Side-chain changes in a nanobody against FAD synthase

The target is FAD synthase from Methanothrix thermoacetophila, possibly one domain of it: MRGTMTRVMATGTFDILHPGHLLYLERSRALGDELVVVVARDINVKHKPRPVVPEDQRLRMVSALKMVDMAVLGSVTDIFEPVRALRPDIITLGYDQYMDENWLEGELRKRGLMARVVRISEREPCELCSSRQIVEKILKERC

The starting nanobody, numbered sequentially along its chain, is: QVQLQESGGGLVQPGGSLRLSCAASGTIIGLNFMGWYRQAPGKERELVASILKSGSTKYAESVEGRFTISRDNVKNTLYLQMNSLKPEDTAMYYCRDFRTESWGQGTQVTVSS

Co-folded model of the target and the binder:
Amino acid sequence: MRGTMTRVMATGTFDILHPGHLLYLERSRALGDELVVVVARDINVKHKPRPVVPEDQRLRMVSALKMVDMAVLGSVTDIFEPVRALRPDIITLGYDQYMDENWLEGELRKRGLMARVVRISEREPCELCSSRQIVEKILKERC
Amino acid sequence: QVQLQESGGGLVQPGGSLRLSCAASGTIIGLNFMGWYRQAPGKERELVASILKSGSTKYAESVEGRFTISRDNVKNTLYLQMNSLKPEDTAMYYCRDFRTESWGQGTQVTVSS
């Protein structure tokens, strides 16, 4: 009895949650009927220190958010595996994510995947809207 | 930590039906994100169907309307009901738990004319 639904896939590390994460996920959810979030694996965050919060805890926290219908961990070996398994209709990128939309759509099409890539351009105007800023403030004020 | 065991494959005539089962054991907190894959000889393994915790499903275009994925979280068992089978459906069928990236051993489905 299930009709056609629009599945949106969002991605990110979601280390220390902040309102910027909520805005991104809320806007992503608004694009469809179901929001699934792919949470980055600890080992896959290679260009900086591992996240403060380990991946199983980050997954649990994201899974509990009201706008998130389900969260899963990403693949250690194949970053496109969640896309094949979930077959989302829309993949969202955050405002400041470096990945190019056209490049990502191209890579999806090479793999026979038809998701549309949409950048969420809205930015949360808050003082502590990055995990890095939160960590830096803690270190300055409590150490 | 999760073990998956498929069963229910076999030889069937075109137009026939089979029901595959995948029993999950080990350390499990429900069947949150599961799928069925298949691999014909000389071909890449392909996703056939997936099901989320919510019950939301996705199917490969080639099986839409003929196959139904379902699960029983009390028994920790995933099912694939395959109707109107065609020779093109001949393959080894695998169960996958996407949370743990675990695979089953597979069960052979052969549809012979």

All structures and binding outcomes here are computed predictions, not experimental measurements.

1. We begin with G55N and S56D in the binder's CDR2, which our calculations indicate strongly disfavor complex formation. G55 has no steady contact, but S56 hydrogen-bonds to the target's R7 and E34. The variant has no reliable pose. Aspartate may be repelled by E34, though losing a flexible glycine could matter too. The starting design remains the current lead.

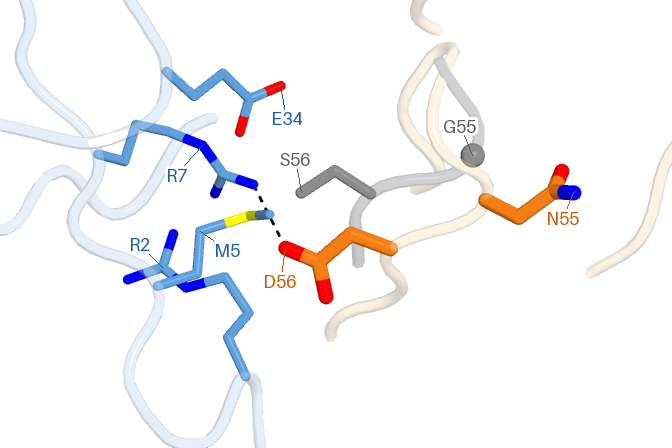
S56D and G55N near target R7 and E34, with old side chains in gray, new ones in orange and target residues in blue. These views use one predicted model apiece and draw its polar contacts as dashes; the text counts only contacts that most of the models share.

2. According to the structural model, S50D with S54D, also in CDR2, greatly decreases binding. In the current lead, S50 hydrogen-bonds to the backbone of target A85, and S54 to target E34. The variant cannot be placed with confidence. Each change swaps a hydroxyl that can donate a hydrogen bond for a carboxylate that normally cannot, a plausible cost at either site.

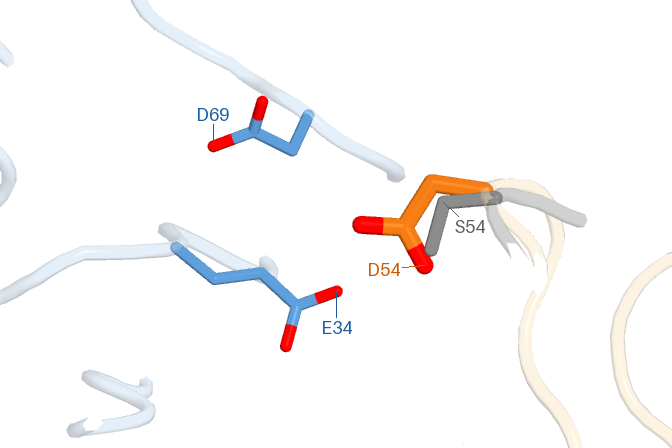
S54D overlaid on the earlier pose, beside target E34 and D69.

3. For L52K with K53I in CDR2, the predicted verdict is strongly destabilizing for binding. Binder L52 rests against the target's R7 and M70, while K53 only grazes M70. No convincing pose emerges. Lysine at 52 would bring a positive charge toward R7, but we cannot separate that from the change next door.

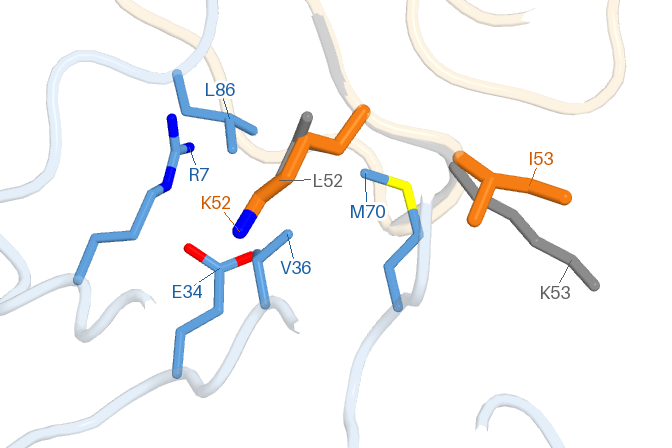
L52K and K53I overlaid on the earlier pose, with target R7, E34 and M70.

4. After K58D in CDR2 and F98I in CDR3, the binder is expected to bind far more loosely. K58 does several jobs: it lies against target R7 and R87, hydrogen-bonds to the R87 backbone and forms a salt bridge with D89. Binder F98 sits on target A85. The variant's placement is uncertain, but a short aspartate would presumably lose lysine's reach and turn attraction to D89 into repulsion. The loss of the ring at 98 may contribute.

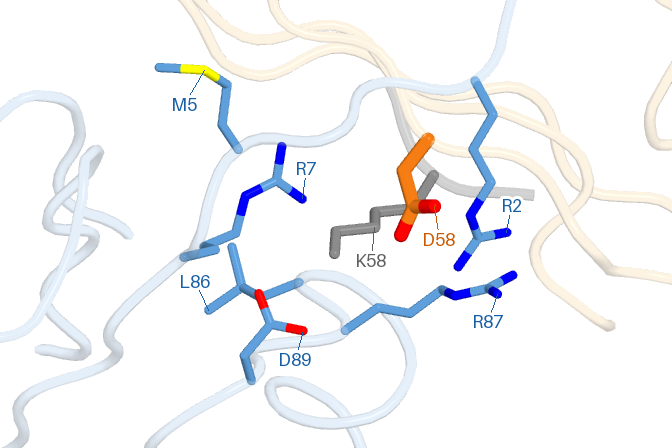
K58D among target R7, R87 and D89.

5. The computed effect of S54R with S56Y on binding is detrimental. Both binder serines hydrogen-bond to target E34, and S56 also engages R7. You might expect arginine to pair with that glutamate, yet no dependable pose appears. Perhaps this part of CDR2 has too little room for two large side chains.

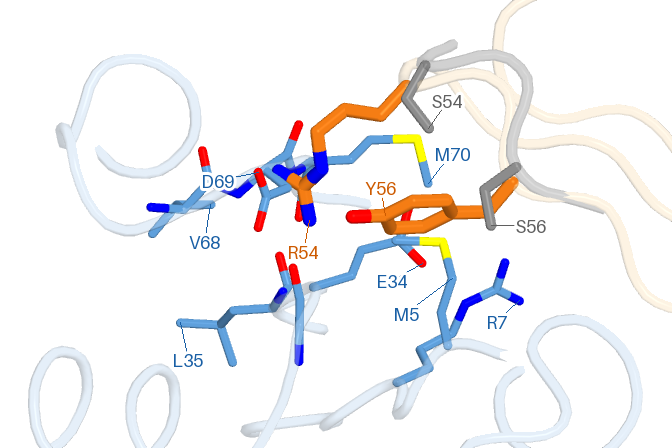
S56Y and S54R overlaid on the earlier pose, near target R7, E34 and D69.

6. Following F33I in CDR1, the modelled complex is much less stable. The F33 ring covers a hydrophobic patch on the target: M70 and V72 in strands, A85 and L86 in a helix. With isoleucine, the model cannot settle on a pose. This single change suggests that being hydrophobic is not enough, and that the patch needs the ring's breadth.

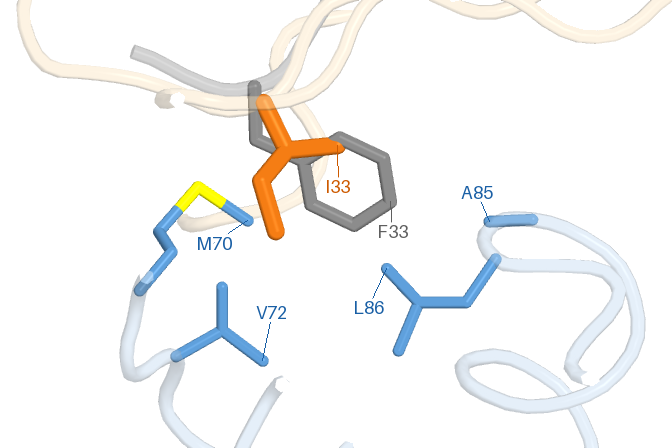
F33I overlaid on the earlier pose, against target M70, V72, A85 and L86.

7. Our calculations indicate that S54V with F98L disfavors complex formation. Valine cannot make the hydrogen bond from binder S54 to target E34, and leucine replaces the flat ring resting on target A85. With no trustworthy pose, either change could be responsible.

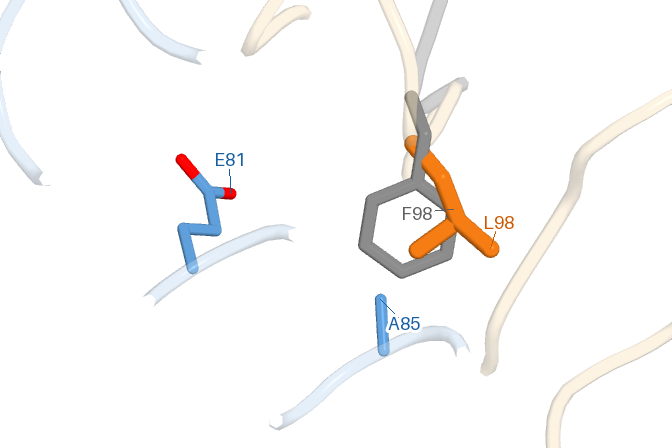
F98L overlaid on the earlier pose, near target E81 and A85.

8. According to the structural model, S54L alone sharply decreases binding. The serine's link to target E34 goes, and the binder's position becomes uncertain. Acidic, basic and hydrophobic replacements at 54 have now all appeared in weaker predicted binders, so small size may be what matters. The contacts do not explain why leucine alone fares worse than the paired variants carrying arginine or valine.

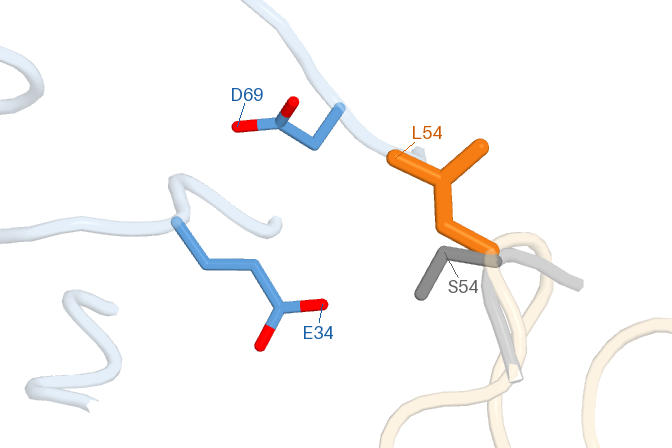
S54L overlaid on the earlier pose, beside target E34 and D69.

9. Now take L52R by itself, where the predicted verdict is strongly destabilizing for binding. Leucine offers a neutral surface to target M70 and R7, whereas arginine yields no credible pose. As with lysine earlier, a long, positive side chain seems poorly suited to lying between a methionine and an arginine.

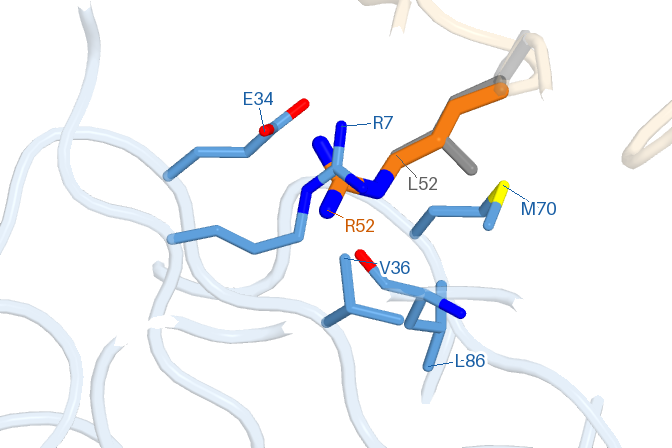
L52R overlaid on the earlier pose, near target R7, E34 and M70.

10. After G30S in CDR1, the binder is predicted to bind more tightly. Neither glycine nor serine touches the target consistently, so direct contacts do not explain the gain. Serine restricts the backbone more than glycine and might steady the loop, but that is conjecture. This variant becomes the current lead, and G30S is carried forward.

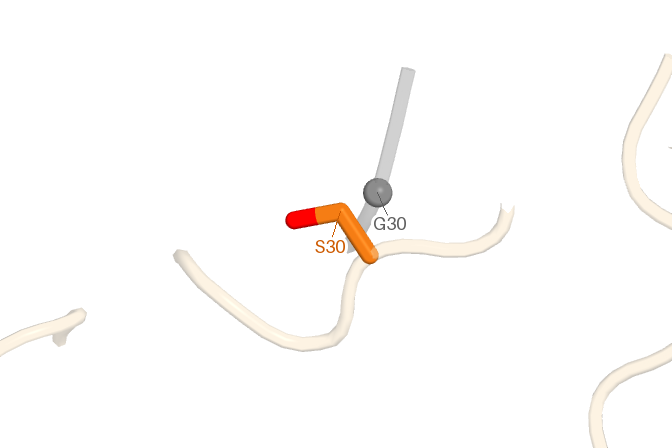
G30S, with no target residue close enough to be drawn.

11. The computed effect of F33V with S50L on binding is severely detrimental. In the current lead, F33 still spans target M70, V72, A85 and L86, while S50 now only brushes A85. The variant finds no reliable placement. Valine is smaller even than isoleucine and probably leaves the patch underfilled, though leucine at 50 may add its own penalty.

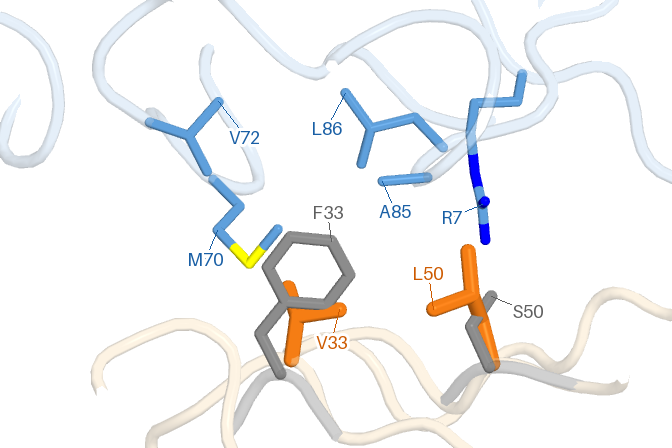
F33V and S50L overlaid on the earlier pose, with target M70, V72, A85 and L86.

12. Following F33I with L52F, the modelled complex is far less stable. Binder F33 and L52 share target M70 and L86 in the current lead, with L52 also meeting R7. The new pose is unresolved, and a ring at 52 does not appear to replace the one at 33. Since F33I is already costly alone, we learn little about L52F itself.

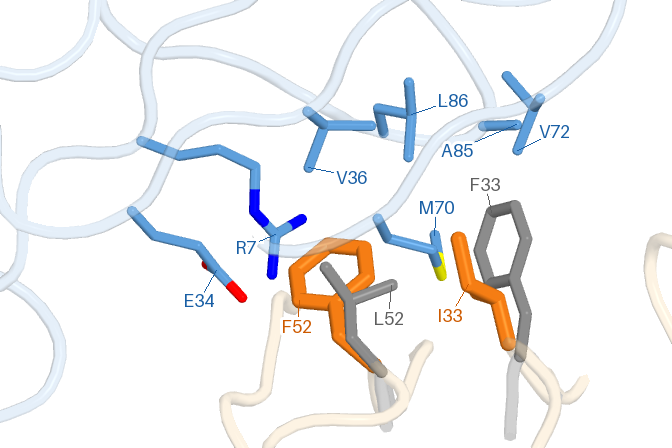
L52F and F33I overlaid on the earlier pose, with target R7, M70, A85 and L86.

13. Our calculations indicate that R96H with F98Y, both in CDR3, favors complex formation. R96 forms a salt bridge with target E81 in the starting design but has no steady partner in the current lead, and neither does histidine. Tyrosine keeps phenylalanine's contact with target A85, adds V72 and hydrogen-bonds to the L73 backbone. Keeping the ring while adding a hydroxyl plausibly explains the gain, although the two changes are not tested apart. Meanwhile, binder S54 loses its hydrogen bond to E34, so that bond seems dispensable. Both changes join G30S in the current lead.

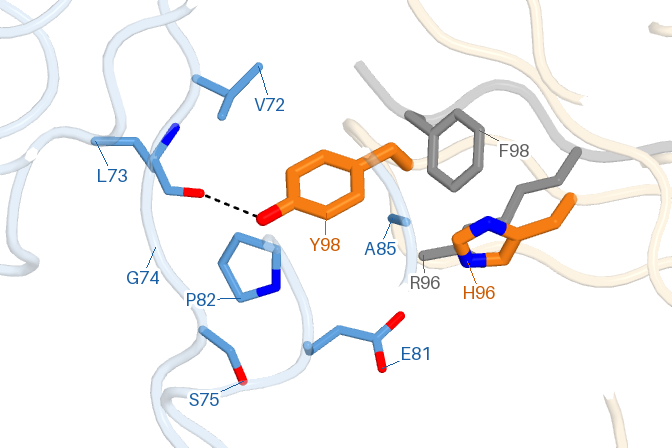
F98Y and R96H, with target V72, L73, E81 and A85.

14. According to the structural model, L31D in CDR1 with K53S in CDR2 greatly decreases binding. L31 has no steady contact, and aspartate only skims target M70, as do both lysine and serine at 53. The notable difference lies elsewhere: binder Y98 loses its hydrogen bond to the target's L73 backbone. The changes may therefore act indirectly, by shifting the loops.

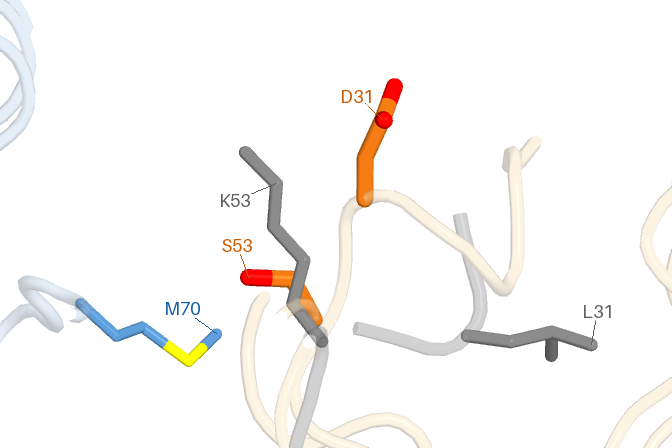
K53S and L31D near target M70.

15. For K53S with T57V in CDR2, the predicted verdict is strongly destabilizing for binding. Binder K53 and T57 make only glancing contact with target M70 and R7, respectively, yet the variant has no well-defined pose. Such light contacts do not explain the loss. All three variants replacing K53 fare much worse, but each carries a second change.

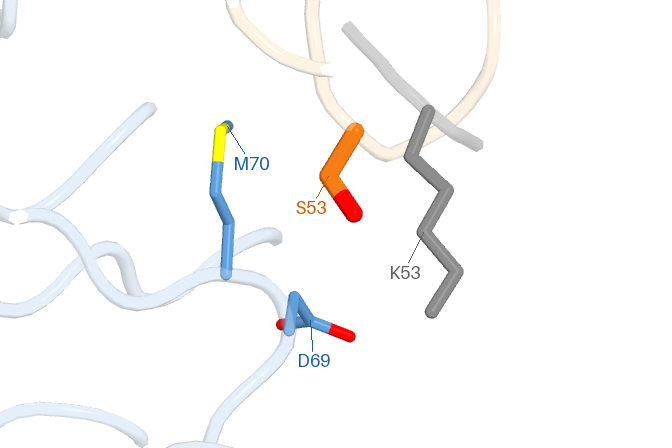
K53S near target D69 and M70.

The best design overall is variant 13, carrying G30S, R96H and F98Y. Its predicted binding is much better than the starting design's, and its modelled interface is moderately confident.

Its sequence is: QVQLQESGGGLVQPGGSLRLSCAASGTIISLNFMGWYRQAPGKERELVASILKSGSTKYAESVEGRFTISRDNVKNTLYLQMNSLKPEDTAMYYCHDYRTESWGQGTQVTVSS

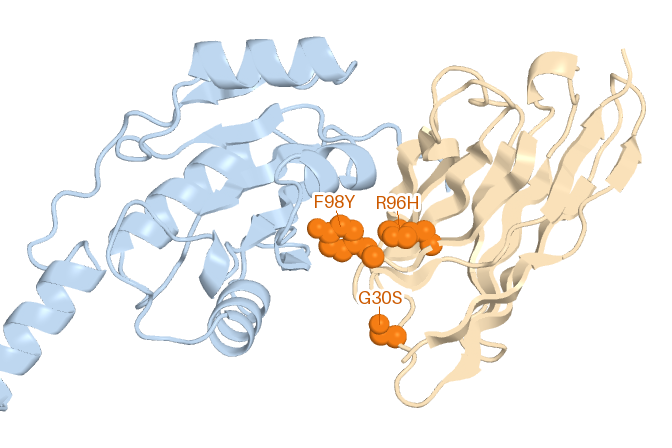
The final complex, with the target pale blue, the binder pale orange and side chains that differ from the start as orange spheres.

So what does this target want? The predictions favor a hydrophobic core, with phenylalanine at binder position 33 on target M70, A85 and L86, and leucine at 52 against R7 and M70. Framework L47, never varied, rests on target R87. Around that core, they favor a small hydroxyl at 56 for R7 and E34, a long, positive lysine at 58 for D89 and the R87 backbone, and tyrosine at 98 to cover V72 and A85 while bonding to the L73 backbone. The support for those three comes from modelled contacts and paired changes. Serine is also preferred at 30, for reasons the contacts leave open.

The predictions argue most directly against a smaller aliphatic residue at binder position 33, a positive charge at 52 and bulk at 54. More tentatively, they discourage acidic replacements in CDR2, giving up the ring at 98, and treating K53 as free to change because it touches so little.